Interviewer: How does a small protein grip a surface that mixes oily side chains, scattered charges and a strand edge whose backbone needs hydrogen-bond partners? That is the problem posed by this bacterial PqqD family protein.

The target sequence is MNKSKKSFKIADEVVVSKINDESVLLNLNTGIYFQVNDLGSFIISELSEFISLNSLQNKIMKNFDVTASECESDLLKFIEALEEKNLLHFQ

The starting minibinder is QSKEELIELILELLELIVEFFRENLSEEERRRAYEFFGGGSENRRRIGFAEYEPSEEDEEKSEFERRFLRLLRRYRRLQ

Backbone model:
């Protein structure tokens, strides 16, 4: 799936709670729950509304010390993992 | 009314998971559970992601998982 042209957000059935700088996610339909570290938690918070990959990358780079190439690659892999785990809605 | 109960169940489910994480897992255990996206360099910031599936077979987690699955089943019945 080509994600560079799509907007996405956390799926409606997924609920999130923060623990300090990290987060826990629960998919109410599957009963599977997840934990994300501080960078993951920031990304999840930005996915509360529909956002494009480019906008999300820009927000990450403004708030974290990461290179553009590392961020682009890592973010794409993370988004693909969220999709595989039924944690995203696409628009 | 049933919407109120549904919301309370969601909040109870989240609280139960958070309580389990705070009281039963050390910070080191939680960090070790992460899979990290990106290259293996320790000098760069990485996205950490861990998946947990409740199981009645893990005796150390038995009470938490029994409570969690019971609440989840109640939530699903109200849908």
């Amino acid at each position: 799936m080509n994600k560079s042209k799509k907007s996405f957000k956390i799926a409606d059935e997924v609920v999130v709670s923060k623990i300090n700088d990290e987060s826990v996610l629960l998919n109410l339909n599957t009963g599977i729950y997840f934990q994300v570290n501080d960078l993951g938690s920031f990304i999840i918070s930005e996915l509360s509304e529909f956002i494009s990959l480019n906008s999300l990358q820009n927000k990450i780079m403004k708030n974290f010390d990461v290179t553009a190439s590392e961020c682009e690659s890592d973010l794409l892999k993370f988004i693909e993992a969220l999709e595989e785990k039924n944690l995203l809605h696409f628009q | 009314q049933s919407k109120e109960e549904l919301i309370e169940l969601i909040l109870e489910l989240l609280e139960l998971i958070v309580e389990f994480f705070r009281e039963n897992l050390s910070e080191e255990e939680r960090r070790r559970a992460y899979e990290f996206f990106g290259g293996g360099s320790e000098n760069r910031r990485r996205i950490g992601f861990a998946e947990y599936e409740p199981s009645e077979e893990d005796e150390e987690k038995s009470e938490f998982e029994r409570r969690f699955l019971r609440l989840l089943r109640r939530y699903r019945r109200l849908q």

Designer: Every structure and binding effect here comes from computation, not measurement. The binder's second strand pairs with the target's strand around Y33 and Q35, while its first and third helices cover target V15, L26 and L28. Each mutant is compared with the incumbent, the best design so far, and all mutations are in the binder.

Interviewer: Take F to L at position 49 and R to K at position 76. F49, on the second strand, lies among target F34, V36, F78, A81, L82, K85 and L87. R76, on the third helix, hydrogen-bonds to the backbone of target N29 and T30.

Designer: Predicted binding is stronger, and this becomes the incumbent. L49 reaches only target F34, F78 and K85, while K76 rests against target N29 and keeps that backbone bond. Leucine may fit the hydrophobic patch more comfortably, but neither mutation can be credited alone.

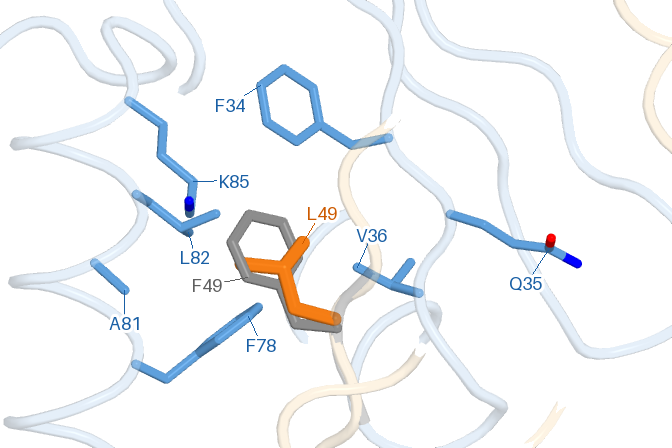
F to L at position 49 near target F34, F78 and K85, with the old side chain gray, the new one orange and target residues blue. In every panel, a dashed line is a polar contact in that particular model; the text goes by what most predictions agree on, which may be fewer bonds.

Interviewer: What about E to R at position 42, G to F at position 48 and K to R at position 76? E42 has no lasting target contact, G48 bonds through its backbone to target N37, and K76 holds target N29.

Designer: Predicted binding is much weaker. R42 finds no partner, F48 keeps its bonds and leans on target N37, and R76 bonds to the backbone of target L28, N29 and T30. Binder Y34, however, loses its hold on target E22, Q35 and V36, which may contribute.

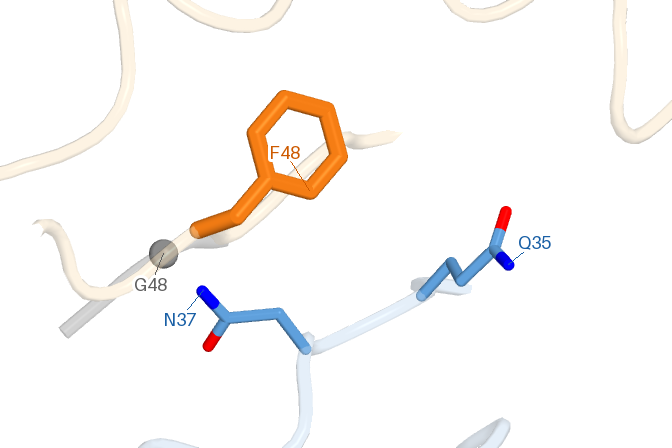
G to F at position 48, beside target Q35 and N37.

Interviewer: Now F to L at position 21, R to G at position 46 and P to V at position 54. F21 grazes target Y33, R46 bonds through its backbone to target N37, and P54 touches target G31 and Y33.

Designer: This ranks better and becomes the incumbent. L21 skims target V24 and Q35, V54 skims target Y33, and G46 keeps the backbone bond. The contacts don't explain the gain, though glycine might ease the loop's path into the second strand.

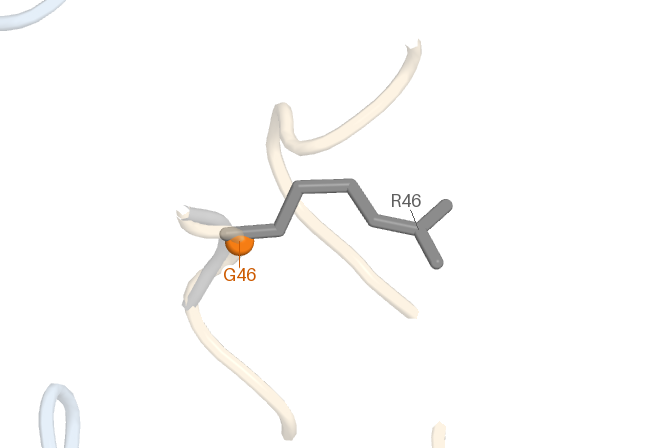
R to G at position 46, with no target residue close enough to be drawn.

Interviewer: And G to F at position 48 with K to R at position 76, replacing the partners of target N37 and N29?

Designer: Predicted affinity is lower. F48 adds side-chain contact with target N37, and R76 again spreads its bonds from target L28 to T30. Extra contact evidently needn't mean a better fit.

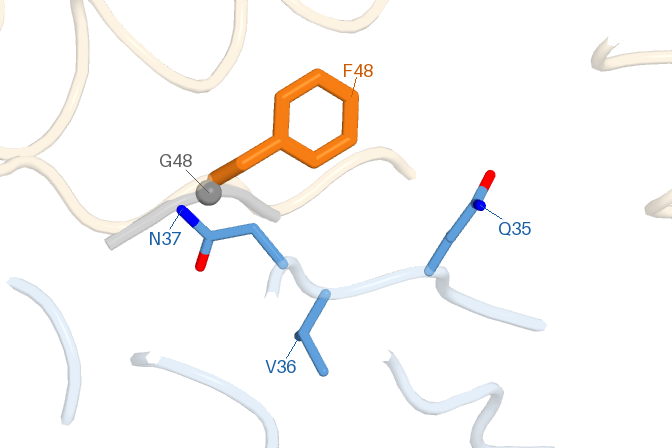
G to F at position 48, near target Q35, V36 and N37.

Interviewer: Suppose K to R at position 76, beside target N29, comes with G to S at position 40, a loop residue without target contacts?

Designer: Predicted binding is essentially unchanged, so the incumbent stays. S40 remains unengaged, and R76 bonds to the backbone of target L28 and N29. Either long, positive side chain seems to suit these carbonyls.

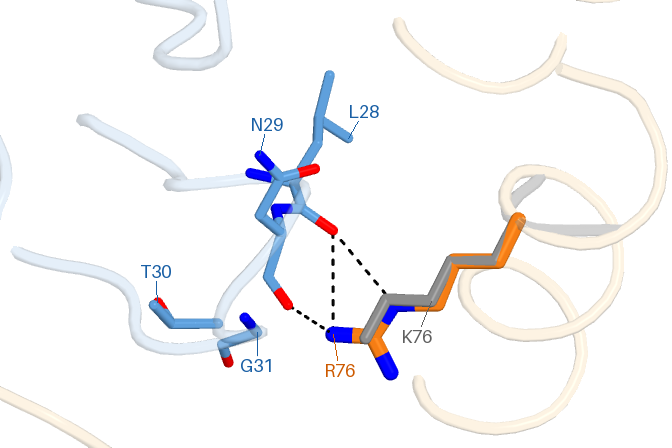
K to R at position 76, by the target's L28 to G31 stretch.

Interviewer: How does G to F at position 48, opposite target N37, fare with K to L at position 61, which sits in a loop clear of the target?

Designer: The pair is predicted to weaken binding. L61 gains no target contact. F48 presses against target V36 and N37, while binder F37 leaves target K77, F78 and A81. The added ring may disturb the neighboring strand.

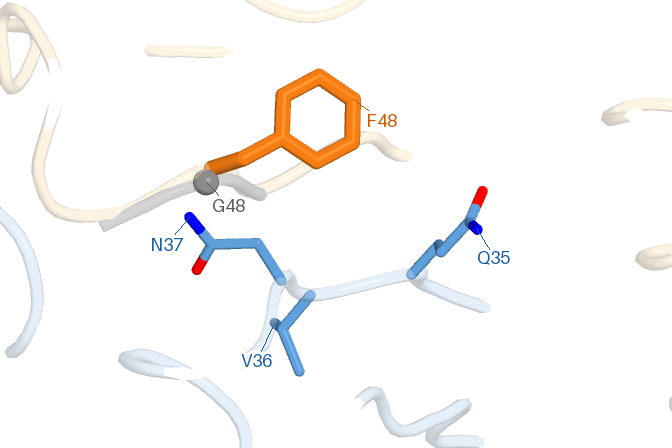
G to F at position 48, alongside target Q35, V36 and N37.

Interviewer: Consider E to R at position 42, free of the target, and K to R at position 76, bonded to target N29.

Designer: It ranks about level with the incumbent. R42 stays unpaired and R76 keeps the bond. That casts suspicion on F48, which accompanied these two in the large earlier loss, albeit on a different incumbent.

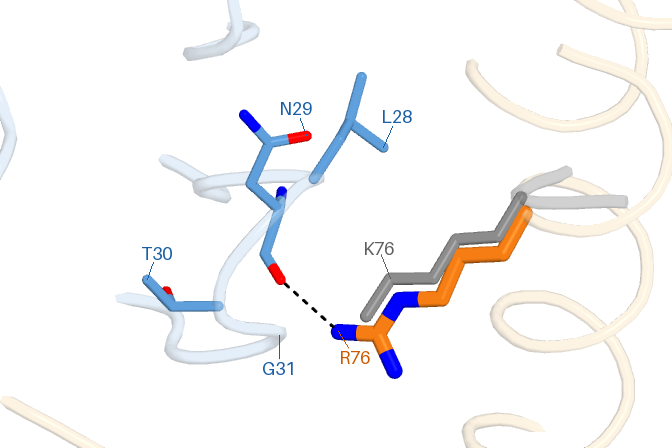
K to R at position 76, near target L28, N29 and T30.

Interviewer: Then L to E at position 11, a first-helix residue without steady target contact, and G to F at position 48, at target N37?

Designer: Predicted affinity is far lower. E11 finds no target partner, F48 lies against target N37, and binder L49 loses target F78. Replacing leucine with a charge might also unsettle the binder's fold, but that isn't isolated.

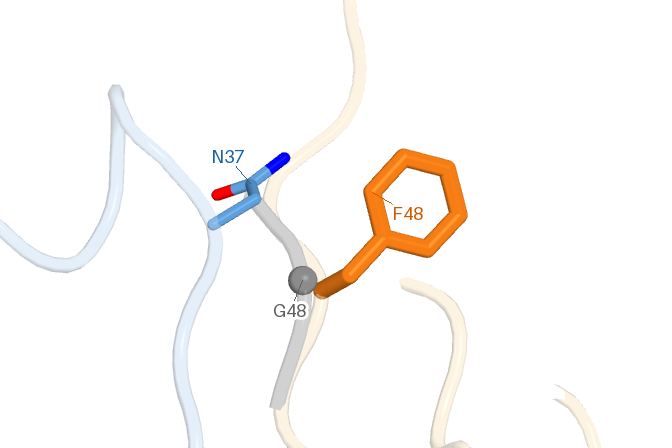
G to F at position 48, next to target N37.

Interviewer: Combine G to S at position 40, G to F at position 48 and K to R at position 76. G40 is unengaged, and the others bond to target N37 and N29.

Designer: Predicted binding is reduced. S40 and R76 together were neutral, so this isolates F48 as the cost. It touches target N37, and binder F37 again leaves the target helix. Glycine's lack of a side chain probably lets this region settle.

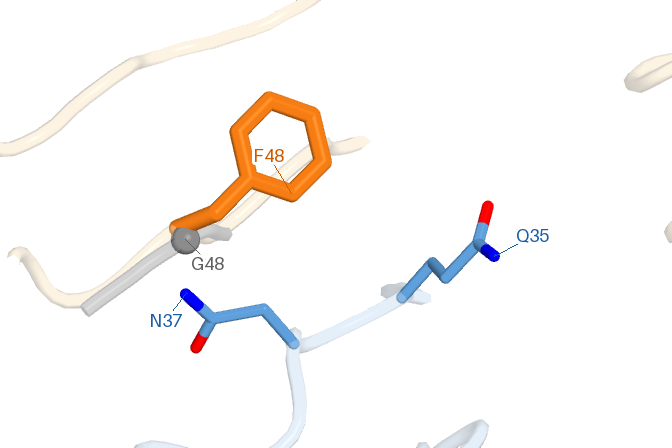
G to F at position 48, with target Q35 and N37.

Interviewer: What of L to Y at position 14 and Y to H at position 34? L14 covers target V15 and S17. Y34, in a loop, lies along target Q35 to N37, hydrogen-bonding to target E22 and the backbone of V36 and N37.

Designer: These are predicted to weaken binding greatly. Y14 gains a hydrogen bond to target S17 but gives up V15, and H34 retains only target Q35. Histidine probably can't match tyrosine's reach, though either mutation could contribute.

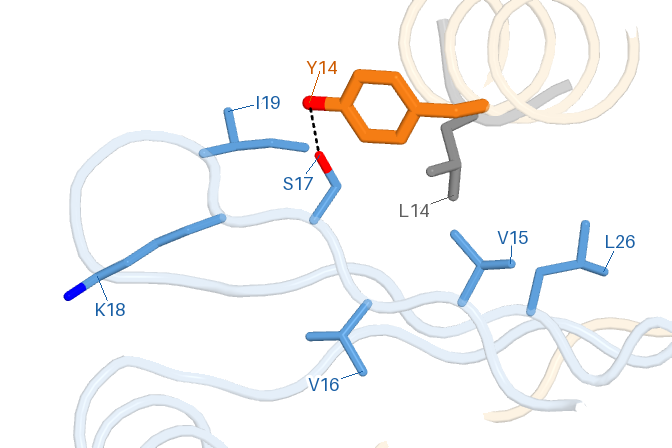
L to Y at position 14, near target V15, S17 and L26.

Interviewer: Next, V to F at position 54, which brushes target Y33, and L to I at position 72, which meets target L28 from the third helix.

Designer: The mutant ranks worse. F54 sits more firmly against target Y33, while I72 trades target L28 for L26. Isoleucine branches near the backbone and may suit this helix less well, but the cause is uncertain.

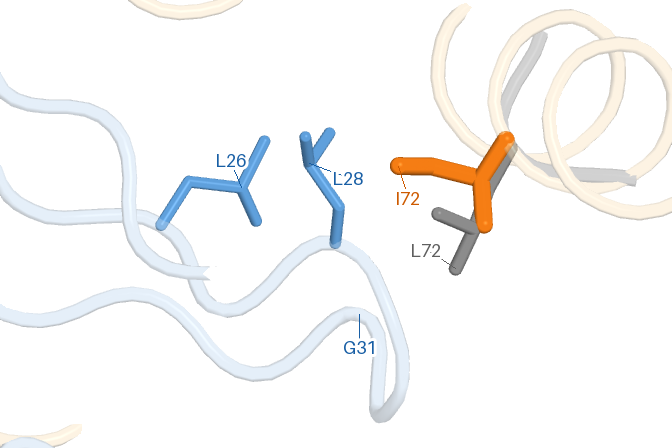
L to I at position 72, near target L26, L28 and G31.

Interviewer: Take A to K at position 33, on the second helix with no target contact, plus G to F at position 48 and K to R at position 76, facing target N37 and N29.

Designer: Weaker binding is predicted. K33 stays unengaged, while F48 and R76 behave much as before. A new salt bridge from binder E35 to target K85 apparently can't offset the bulk at position 48.

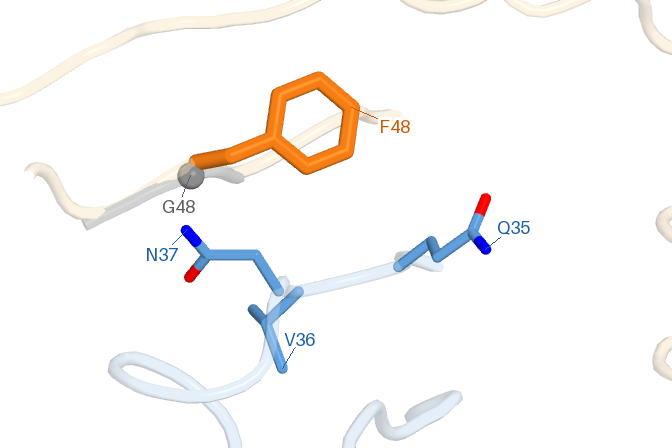
G to F at position 48, by target Q35, V36 and N37.

Interviewer: How about F to R at position 37 and E to W at position 51? F37, on the first strand, covers target K77, F78 and A81. E51, on the second, touches target I32 and F34 and forms a salt bridge with K85.

Designer: Predicted affinity is lower. R37 loses steady contact, and W51 lies against target F34 and K85 with no charge to pair. Swapping ring for charge and charge for ring plausibly mismatches both spots.

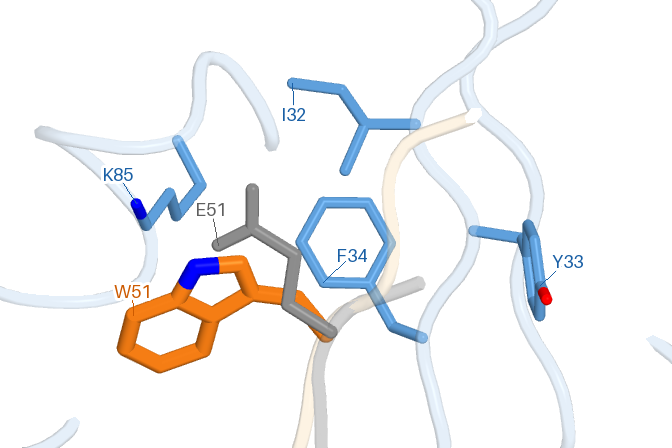
E to W at position 51, near target I32, F34 and K85.

Interviewer: And G to S at position 40, S to D at position 55 and K to R at position 76? Only K76 holds the target, at N29.

Designer: Predicted binding is about the same. S40 and D55 remain off the interface, which likely explains the tolerance, and R76's wider bonding to the target loop brings no evident benefit.

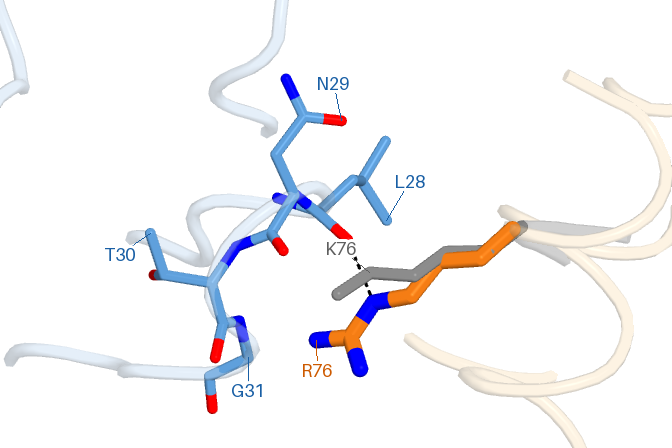
K to R at position 76, beside target L28, N29 and T30.

Interviewer: What happens with G to K at position 38, which grazes target D74, and G to T at position 48, paired with target N37?

Designer: It ranks worse. K38 forms no salt bridge and loses its contact. T48 adds a hydrogen bond to target N37's backbone, yet binder F37 leaves the target helix. Even a small side chain may crowd position 48, though K38 could share the blame.

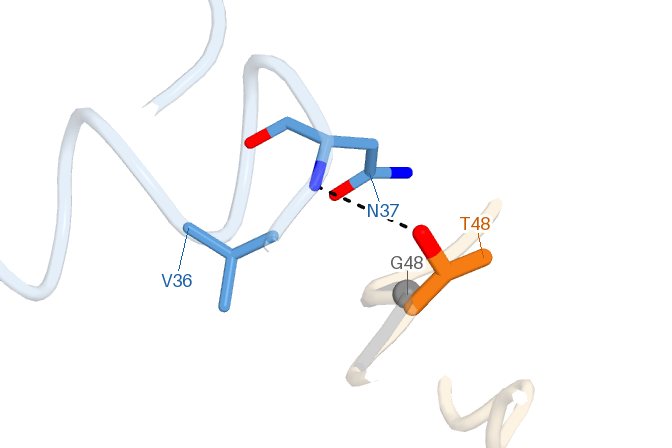
G to T at position 48, near target V36 and N37.

Interviewer: Consider R to Q at position 30, lightly touching target Q35, and F to I at position 68, whose ring meets target L26 and Y33 from the third helix.

Designer: Predicted binding is reduced. Q30 loses its contact, and I68 only skims target L26. The smaller side chain probably leaves this hydrophobic face poorly covered, although the effects aren't separated.

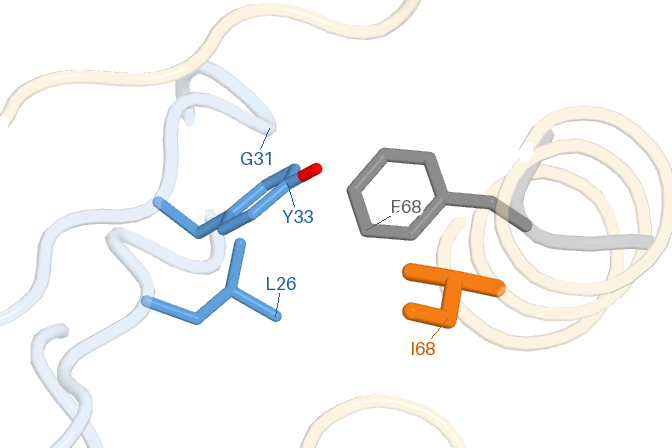
F to I at position 68, near target L26, G31 and Y33.

Interviewer: Now L to M at position 21, which skims target V24 and Q35, and F to Y at position 37, against target K77, F78 and A81.

Designer: Predicted affinity hardly changes, and the incumbent stays. M21 brushes target Y33 and Q35, while Y37 keeps all of phenylalanine's partners. Unlike arginine, tyrosine preserves the ring, which seems to be what that helix needs.

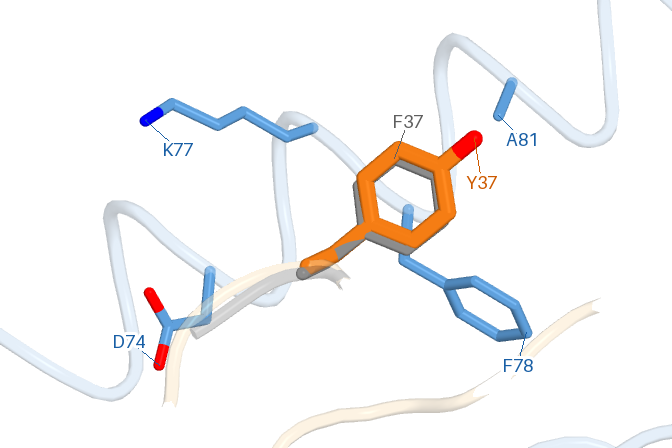
F to Y at position 37, against target K77, F78 and A81.

Interviewer: What about E to R at position 8, a first-helix residue clear of the target, with G to F at position 48 and K to R at position 76, opposite target N37 and N29?

Designer: This is predicted to weaken binding. R8 makes no target contact, R76 holds the target loop, and F48 abuts target N37. The ring remains the likeliest cause.

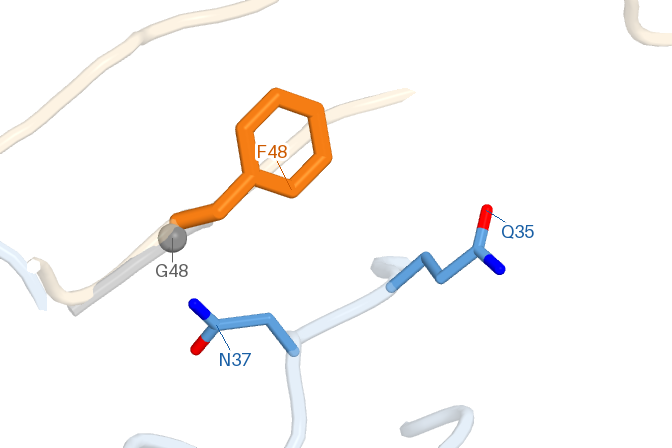
G to F at position 48, close to target Q35 and N37.

Interviewer: And E to R at position 19, also unengaged on the first helix, with G to F at position 48 and K to R at position 76, again at target N37 and N29?

Designer: Predicted binding is weaker. R19 reaches target I19 and F48 spreads across target Q35 to N37, but binder F37 leaves the target helix, again suggesting crowding.

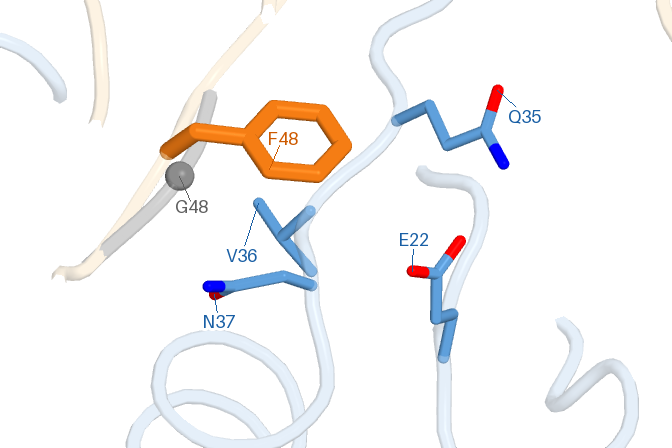
G to F at position 48, with target E22, Q35, V36 and N37.

Interviewer: Which design comes out best?

Designer: The incumbent carrying L21, G46, L49, V54 and K76. Its predicted binding is improved over the start, and its modelled interface is confident.

Its sequence is QSKEELIELILELLELIVEFLRENLSEEERRRAYEFFGGGSENRRGIGLAEYEVSEEDEEKSEFERRFLRLLRRYKRLQ

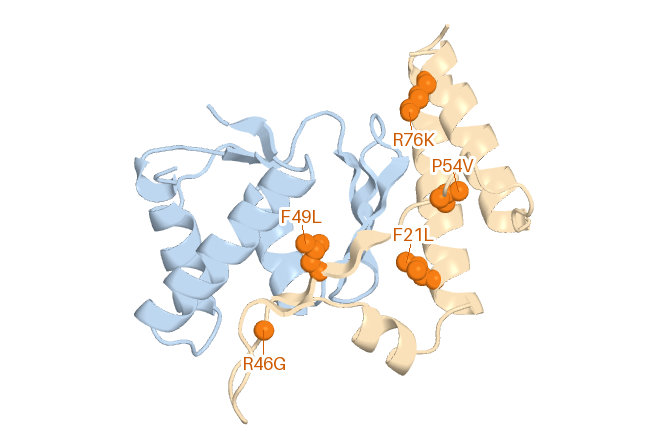
The final complex, with the target pale blue, the binder pale orange and side chains that differ from the start as orange spheres.

Interviewer: What does this target want from a binder?

Designer: The predictions favor backbone pairing from binder positions 48, 50 and 52 to target N37, Q35 and Y33, with glycine at 48. They favor hydrophobic I47 and L49 around target F78, an aromatic ring at 37 against the same helix, and acidic E51 beside target K85. Binder Y34 supplies hydrogen bonds around target E22 and N37, while L14, I17, F68 and L72 cover the oily face spanning target V15, L26, L28 and Y33. Lysine or arginine at 76 suits the target's N29 backbone.

They argue most clearly against bulk at 48. More tentatively, since those mutations came in pairs, they discourage a charge at 37, losing the charge at 51, and shrinking the rings at 34 and 68.